# A nanobody against a Burkholderiales HTH OST-type domain-containing protein

The surface this nanobody covers is formed by two helical stretches, the loop between them and part of a nearby strand. It belongs to an HTH OST-type domain-containing protein from Burkholderiales, and the sequence shown may be a single domain of that protein.

Target: MGAAGCVSALREAIFALAVDGWASVDAAADWISAQYPDQTPEKYGCRTWRQVIHESRRFDLRYRDEDCRKQAWYQERTKVQKVGR

Starting nanobody: QVQLQESGGGLEQAGDSLRLSCAASGLTSDKYVSGWFRQAPGKEREFVAYIFGKSGSTYYTNSVKGRFTISRDNAKNTVYLQMNSLKPEDTAVYYCARSTNFGIIRDPETYDYWGQGTQVTVSS

The predicted pose of the binder on its target:
Amino acid sequence: MGAAGCVSALREAIFALAVDGWASVDAAADWISAQYPDQTPEKYGCRTWRQVIHESRRFDLRYRDEDCRKQAWYQERTKVQKVGR
Amino acid sequence: QVQLQESGGGLEQAGDSLRLSCAASGLTSDKYVSGWFRQAPGKEREFVAYIFGKSGSTYYTNSVKGRFTISRDNAKNTVYLQMNSLKPEDTAVYYCARSTNFGIIRDPETYDYWGQGTQVTVSS
């Protein structure tokens, strides 16, 4: 299962977890570990799902301050990427 | 055999707070999602909030965000819903649910185990 497998799992997790296209990375990690136990960040050369999300270049990653900690959130990237800051 | 039991429901005035508990017996893995749903008379059961047992990650429907907090205590195998700033629109039977076989987490059909419900009534 190559890069398409990891992207598919992350996309499916968004559909399962969110209504506005944004999902918590920690929730997605829990969801994938239960739904697809063989899909791990290590199979993709990463230590965390956050790294997989970043390295795949298929998702936007944002941090939000919630509950006294920064939480990482992700959504599927559009085909047009603007230069961000 | 997994069983869920809600407690803590009651009659409150608008602006009051109430805490619901959902005690589970049976399976004791932290690989679960637990949710609260509610059903007002004549309406379909609607999603309120979920929490993942392992990470503690939470999600809330928009109408309760900022007012309700879902939490868990894995040592007690119990999930809680702290409901602050109650409104008459919160009047419903509240159900806790749990699943270890994940699907669309906001969909009630995803959940394998359900409590019997506890009534929350909020008067104006």

All structures and changes in binding here come from computation, not experiment. Residues are numbered sequentially along each chain, not by an antibody scheme. Each mutant is made from, and compared with, the best design so far, called the template.

## S57E and Y59R

For the S57E/Y59R mutant, predicted target affinity is much lower than the template's. In the template's CDR2, Ser57 lies against target Asp26 and Ala27, hydrogen-bonding to the latter's backbone, while Tyr59 rests on target Ala18 and Trp73. The mutant has no reliable pose, but a glutamate beside Asp26 may be repelled, and arginine may fit the aromatic site poorly.

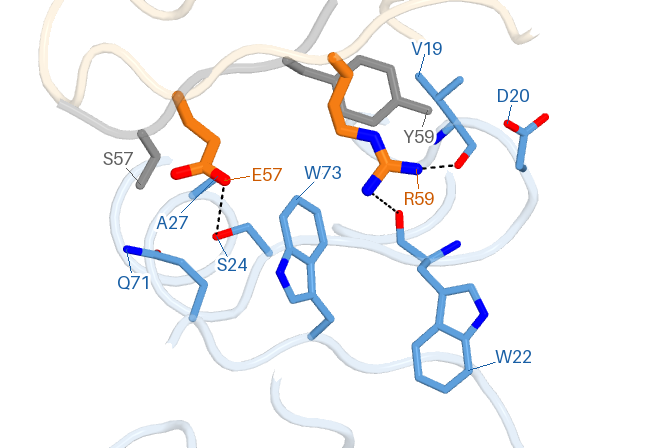
Y59R and S57E near target Ser24, Ala27 and Trp73, with old side chains gray, new ones orange and target residues blue. Here and below, any dashes link polar atoms that lie close in one sampled model; the text follows the consensus of the predictions, so the two can differ.

## Y50G and Y59D

Following Y50G and Y59D, the nanobody is predicted to bind far less tightly. Its CDR2 Tyr50 normally packs against target Leu17 and hydrogen-bonds to that residue's backbone. No trustworthy pose emerges; removing this ring along with that of Tyr59 probably strips away too much hydrophobic contact.

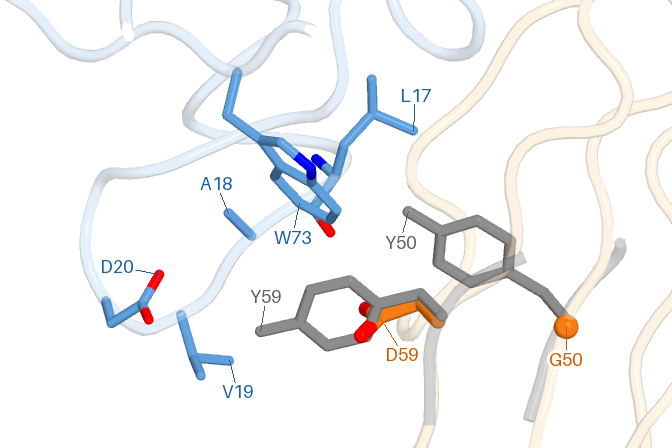
Y59D and Y50G overlaid on the template's pose, near target Leu17, Ala18 and Trp73.

## K31T and D107P

As far as predicted binding goes, K31T with D107P is highly detrimental. Neither Lys31 in CDR1 nor Asp107 in CDR3 touches the target consistently, and the mutant's placement is uncertain, so contacts do not explain the loss. Proline restricts the backbone and might distort CDR3.

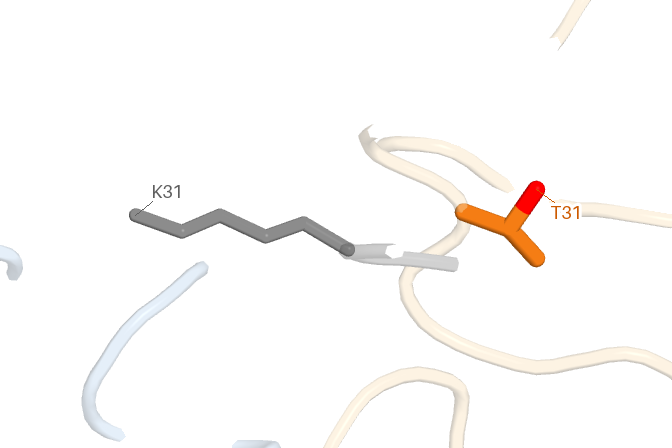
K31T overlaid on the template's pose, with no target residue close enough to draw.

## F52R and F102H

Carrying F52R and F102H, the nanobody is expected to attach much less firmly. Its CDR2 Phe52 sits among target Leu17, Ala27, Asp30 and Trp31, and its CDR3 Phe102 covers Asp30, Trp31 and Ala34. The mutant cannot be placed reliably. Both replacements are more polar, which probably suits the surface around Trp31 poorly despite the nearby aspartate.

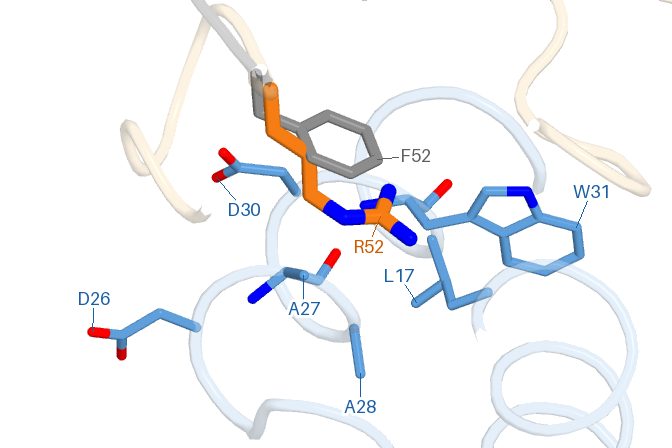
F52R overlaid on the template's pose, near target Leu17, Ala27, Asp30 and Trp31.

## Y59F and I105W

The Y59F/I105W mutant has far lower predicted affinity than the template. Nanobody Ile105, in CDR3, makes a backbone-to-backbone hydrogen bond with target Ala16 and packs against Leu17 and Trp31. Tryptophan may be too bulky there, but without a dependable pose its effect cannot be separated from the loss of the Tyr59 hydroxyl.

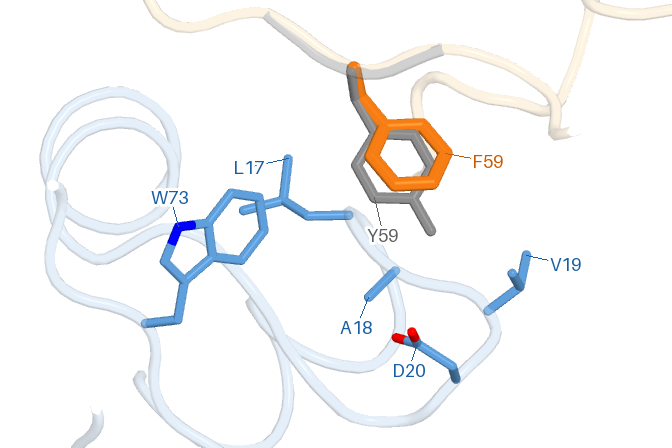
Y59F overlaid on the template's pose, near target Leu17, Ala18 and Trp73.

## Y50F and Y59H

After Y50F and Y59H, the nanobody is predicted to bind about as tightly as the template, which stays unchanged. Phe50 still packs on target Leu17 but cannot hydrogen-bond to it. His59 keeps target Trp73, trades Ala18 for Val19 and Ser24, and hydrogen-bonds to the Ser24 backbone. The new bond may offset the lost one.

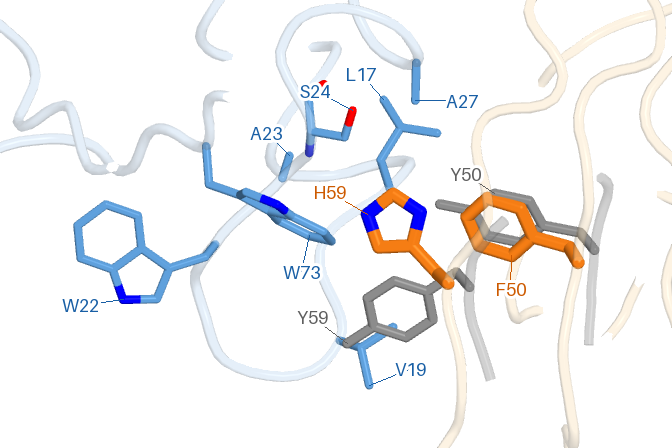
Y59H and Y50F near target Leu17, Val19, Ser24 and Trp73.

## Y50L and F102K

For predicted binding, Y50L with F102K is detrimental. The mutant's pose is doubtful, so any reason is tentative. Leucine lacks the ring and hydroxyl that nanobody Tyr50 presents to target Leu17, and lysine puts a charge where Phe102 covers target Trp31 and Ala34.

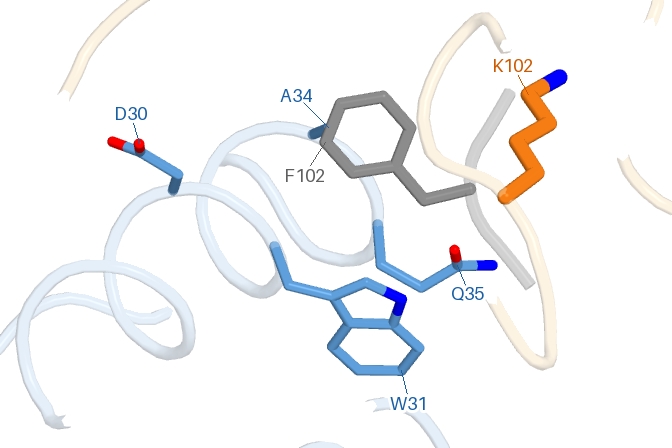
F102K near target Asp30, Trp31, Ala34 and Gln35.

## K54H and S55N

With K54H and S55N, the nanobody should attach much less firmly, according to the prediction. In its CDR2, Lys54 only grazes target Asp30, whereas Ser55 hydrogen-bonds to it through both backbone and side chain. No clear pose results. Asparagine may disrupt those bonds, and histidine gives up most of the positive charge beside an acidic residue.

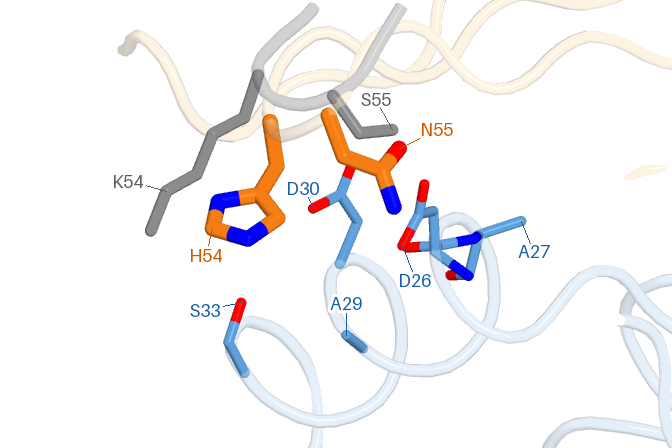
S55N and K54H overlaid on the template's pose, near target Asp26, Ala27 and Asp30.

## K54Q and R106K

Predicted affinity for the K54Q/R106K mutant is lower than the template's. Nanobody Arg106, in CDR3, hydrogen-bonds to the backbone of target Phe15 and Ala18 and leans on Val19. The mutant's placement is unreliable. Lysine keeps the charge but may not bridge backbone groups as arginine does, while K54Q removes a charge near target Asp30.

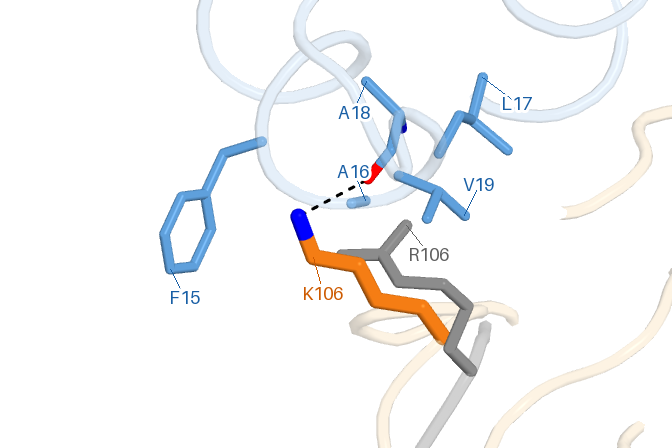
R106K near target Phe15, Ala18 and Val19.

## S55K and T58R

Following S55K and T58R, the nanobody is predicted to bind more tightly, and this mutant becomes the template. Lys55 gives up serine's bonds to target Asp30, instead forming a salt bridge with Asp26 and a backbone hydrogen bond to Arg69. Where CDR2 Thr58 had no steady contact, Arg58 forms a salt bridge with target Asp67, though it also nears the like-charged Arg69.

Elsewhere, nanobody Lys54 now packs on target Asp30 and bonds to it through its backbone, and framework Phe47 reaches target Val19. Nanobody Ser57 loses target Ala27, and Tyr59 loses Ala18. Charge pairing plausibly explains the gain, though neither replacement is tested alone.

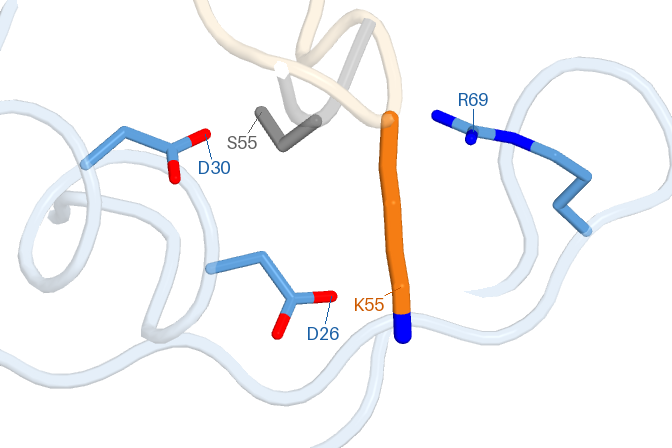
S55K near target Asp26, Asp30 and Arg69.

## Y50F and K54Y

In terms of predicted binding, Y50F with K54Y is strongly detrimental. The nanobody loses the hydroxyl that bonds to target Leu17 and the lysine lying against target Asp30, and no credible pose remains. Y50F was tolerated earlier, which casts suspicion on K54Y, although that was with His59 and a different template.

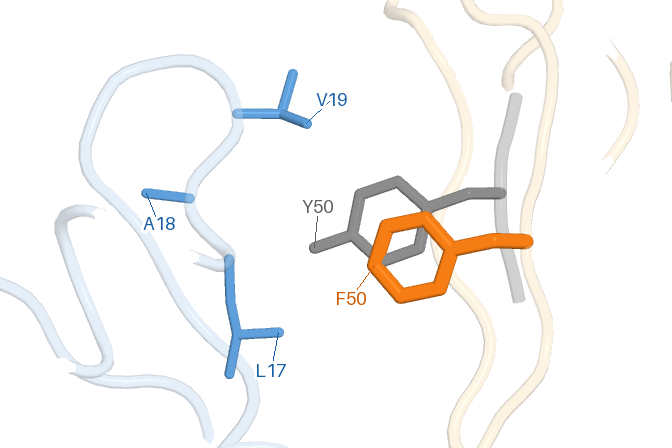
Y50F near target Leu17, Ala18 and Val19.

## F102D and G103S

Carrying F102D and G103S, the nanobody is expected to attach far less firmly. In this template, Phe102 packs on target Trp31, Ala34 and Gln35 and makes a backbone hydrogen bond to Trp31, while Gly103 just brushes Ala16. The mutant's pose is unresolved, but aspartate is probably costly to bury against this largely nonpolar patch.

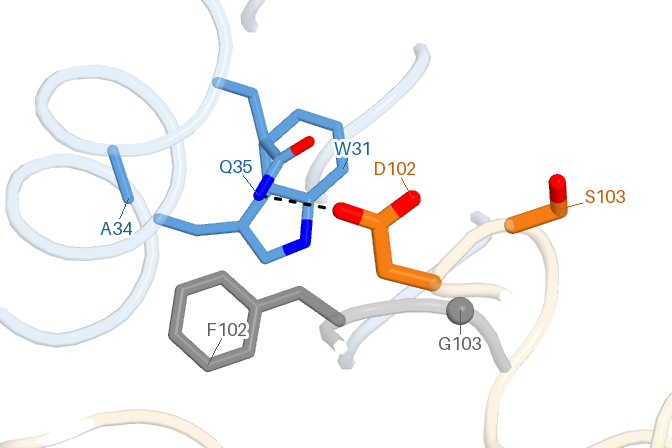
F102D and G103S near target Trp31, Ala34 and Gln35.

## F102L and G103V

The F102L/G103V mutant has higher predicted affinity and becomes the template. Leu102 keeps the packing and backbone bond to target Trp31 but no longer reaches Ala34 or Gln35. Val103 only skims target Phe15 and Ala16, and nanobody Ser57 loses a hydrogen bond to target Gln71. These contacts do not explain the gain; valine might stiffen CDR3 by replacing a flexible glycine.

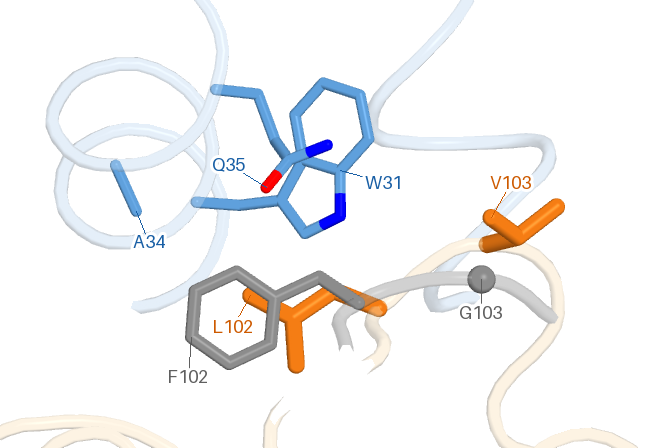
F102L and G103V near target Trp31, Ala34 and Gln35.

## K54Y and K55N

After K54Y and K55N, the nanobody is predicted to bind much less tightly. The template's two lysines lie against target Asp30 and Asp26 respectively, with Lys55 forming a salt bridge. No dependable pose is found, but removing both positive charges probably weakens attraction to this acidic helix face.

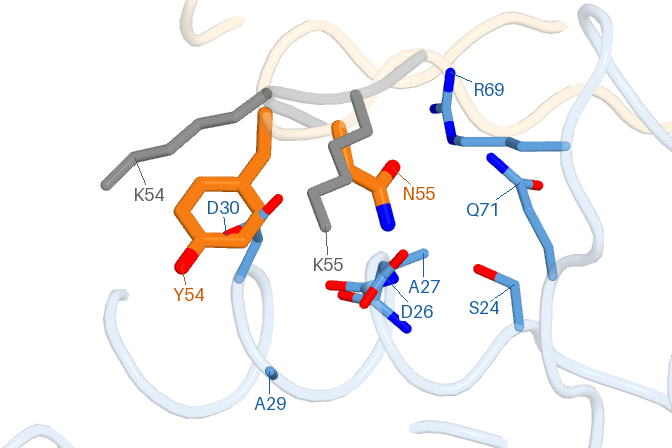
K55N and K54Y overlaid on the template's pose, near target Asp26, Asp30 and Arg69.

## R58A and R106V

As far as predicted binding goes, R58A with R106V is detrimental. Ala58 loses the salt bridge to target Asp67 and merely grazes Trp73. Val106 loses the hydrogen bond to the target's Ala18 backbone and most of the contact with Val19. Nanobody Ser57 regains target Gln71 and Tyr59 picks up Ala27, apparently too little to make up for the two long side chains.

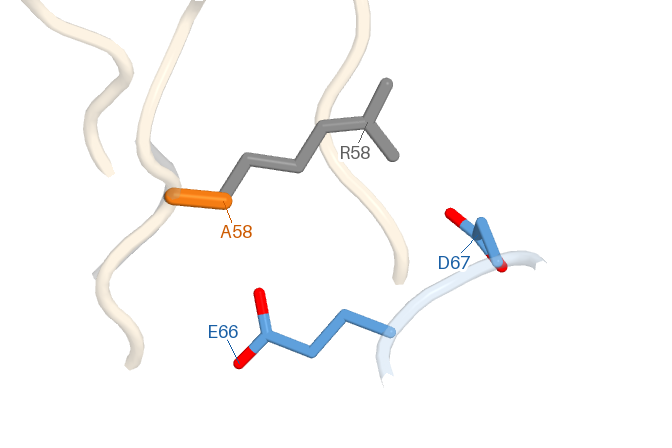
R58A near target Glu66 and Asp67.

## F52Y and I104K

With F52Y and I104K, the nanobody is expected to attach less firmly. Tyr52 keeps all of phenylalanine's packing partners and adds a hydrogen bond to the target's Trp31 backbone. In CDR3, Lys104 rests on target Phe15, as isoleucine did. The contacts alone do not account for the loss, although moving polar groups out of water onto hydrophobic surfaces may carry a cost.

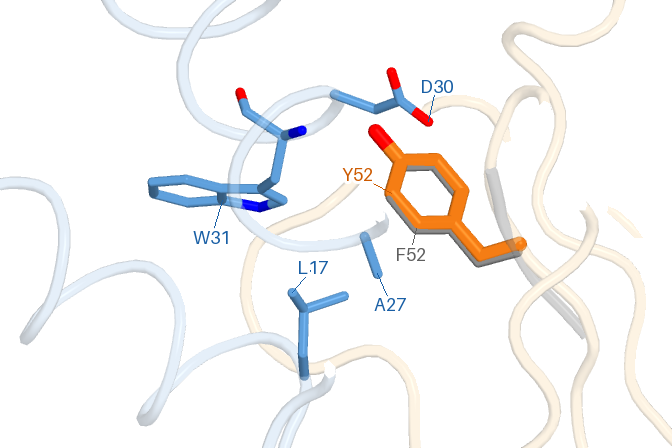
F52Y near target Leu17, Ala27, Asp30 and Trp31.

## Y50F and I105V

For the Y50F/I105V mutant, computed affinity is far below the template's. Nanobody Tyr50 and Ile105 both pack on target Leu17, and they hydrogen-bond to the backbone of Leu17 and Ala16 respectively. The mutant has no convincing pose. Removing a hydroxyl and shortening a side chain around the same leucine may be too much at once.

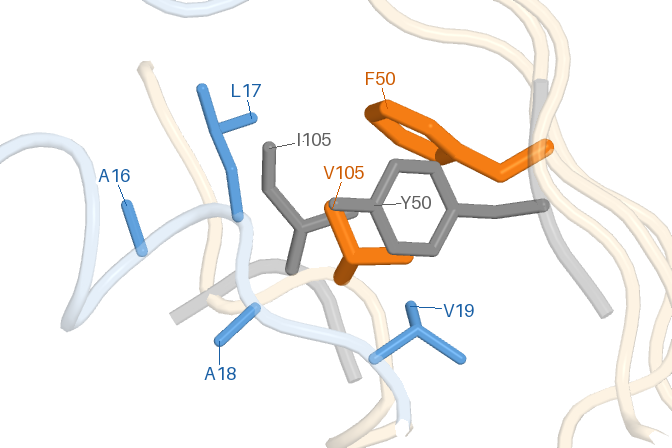
I105V and Y50F near target Ala16, Leu17, Ala18 and Val19.

## K31T and I105L

Following K31T and I105L, the nanobody is predicted to bind more tightly, and both replacements are kept. Thr31, like the lysine, makes no steady target contact. Leu105 retains the backbone bond to target Ala16 but loses the packing on Leu17, so contacts leave the gain unexplained. Since K31T is acceptable here, D107P is the likelier cause of the earlier loss with that pair, although the templates differ.

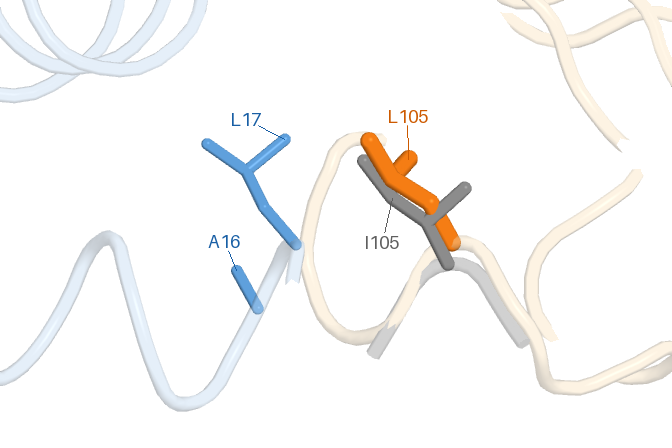
I105L near target Ala16 and Leu17.

## The final design

The best design overall carries K31T, S55K, T58R, F102L, G103V and I105L. It is predicted to bind far more tightly than the starting nanobody, and its interface is modelled with confidence.

Final nanobody: QVQLQESGGGLEQAGDSLRLSCAASGLTSDTYVSGWFRQAPGKEREFVAYIFGKKGSRYYTNSVKGRFTISRDNAKNTVYLQMNSLKPEDTAVYYCARSTNLVILRDPETYDYWGQGTQVTVSS

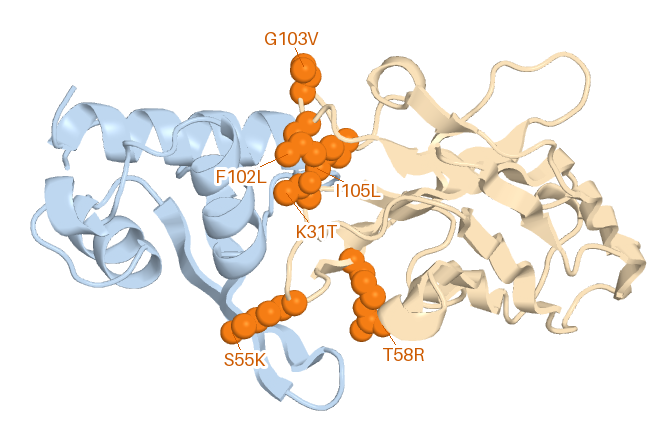
The whole final complex, with the target pale blue, the nanobody pale orange and side chains that differ from the start as orange spheres.

## What this target wants from a binder

Every replacement was tested in a pair, so preferences at single positions are inferences.

The predictions favor a hydrophobic core. Nanobody Phe52 sits among target Leu17, Ala27 and Trp31, Leu102 covers Trp31, and Ile104 covers Phe15. Framework Phe47 packs on target Val19. Position 59 suits a ring with a polar group, tyrosine or perhaps histidine, against target Trp73 and the Ser24 backbone.

They also favor hydrogen bonds to the target backbone from Phe15 to Ala18, supplied by nanobody Tyr50, Arg106 and the backbone of residue 105. That position accepts leucine or isoleucine, whereas mutants with valine or tryptophan fare badly.

Around the core, the predictions favor positive side chains facing the target's aspartates: Lys54 by Asp30, Lys55 with Asp26, Arg58 with Asp67 and framework Lys65 with Asp20. They disfavor polar or charged residues at nanobody positions 52, 102 and 104, acidic ones at 57 and 59, proline at 107, and the loss of Lys54 or Arg106.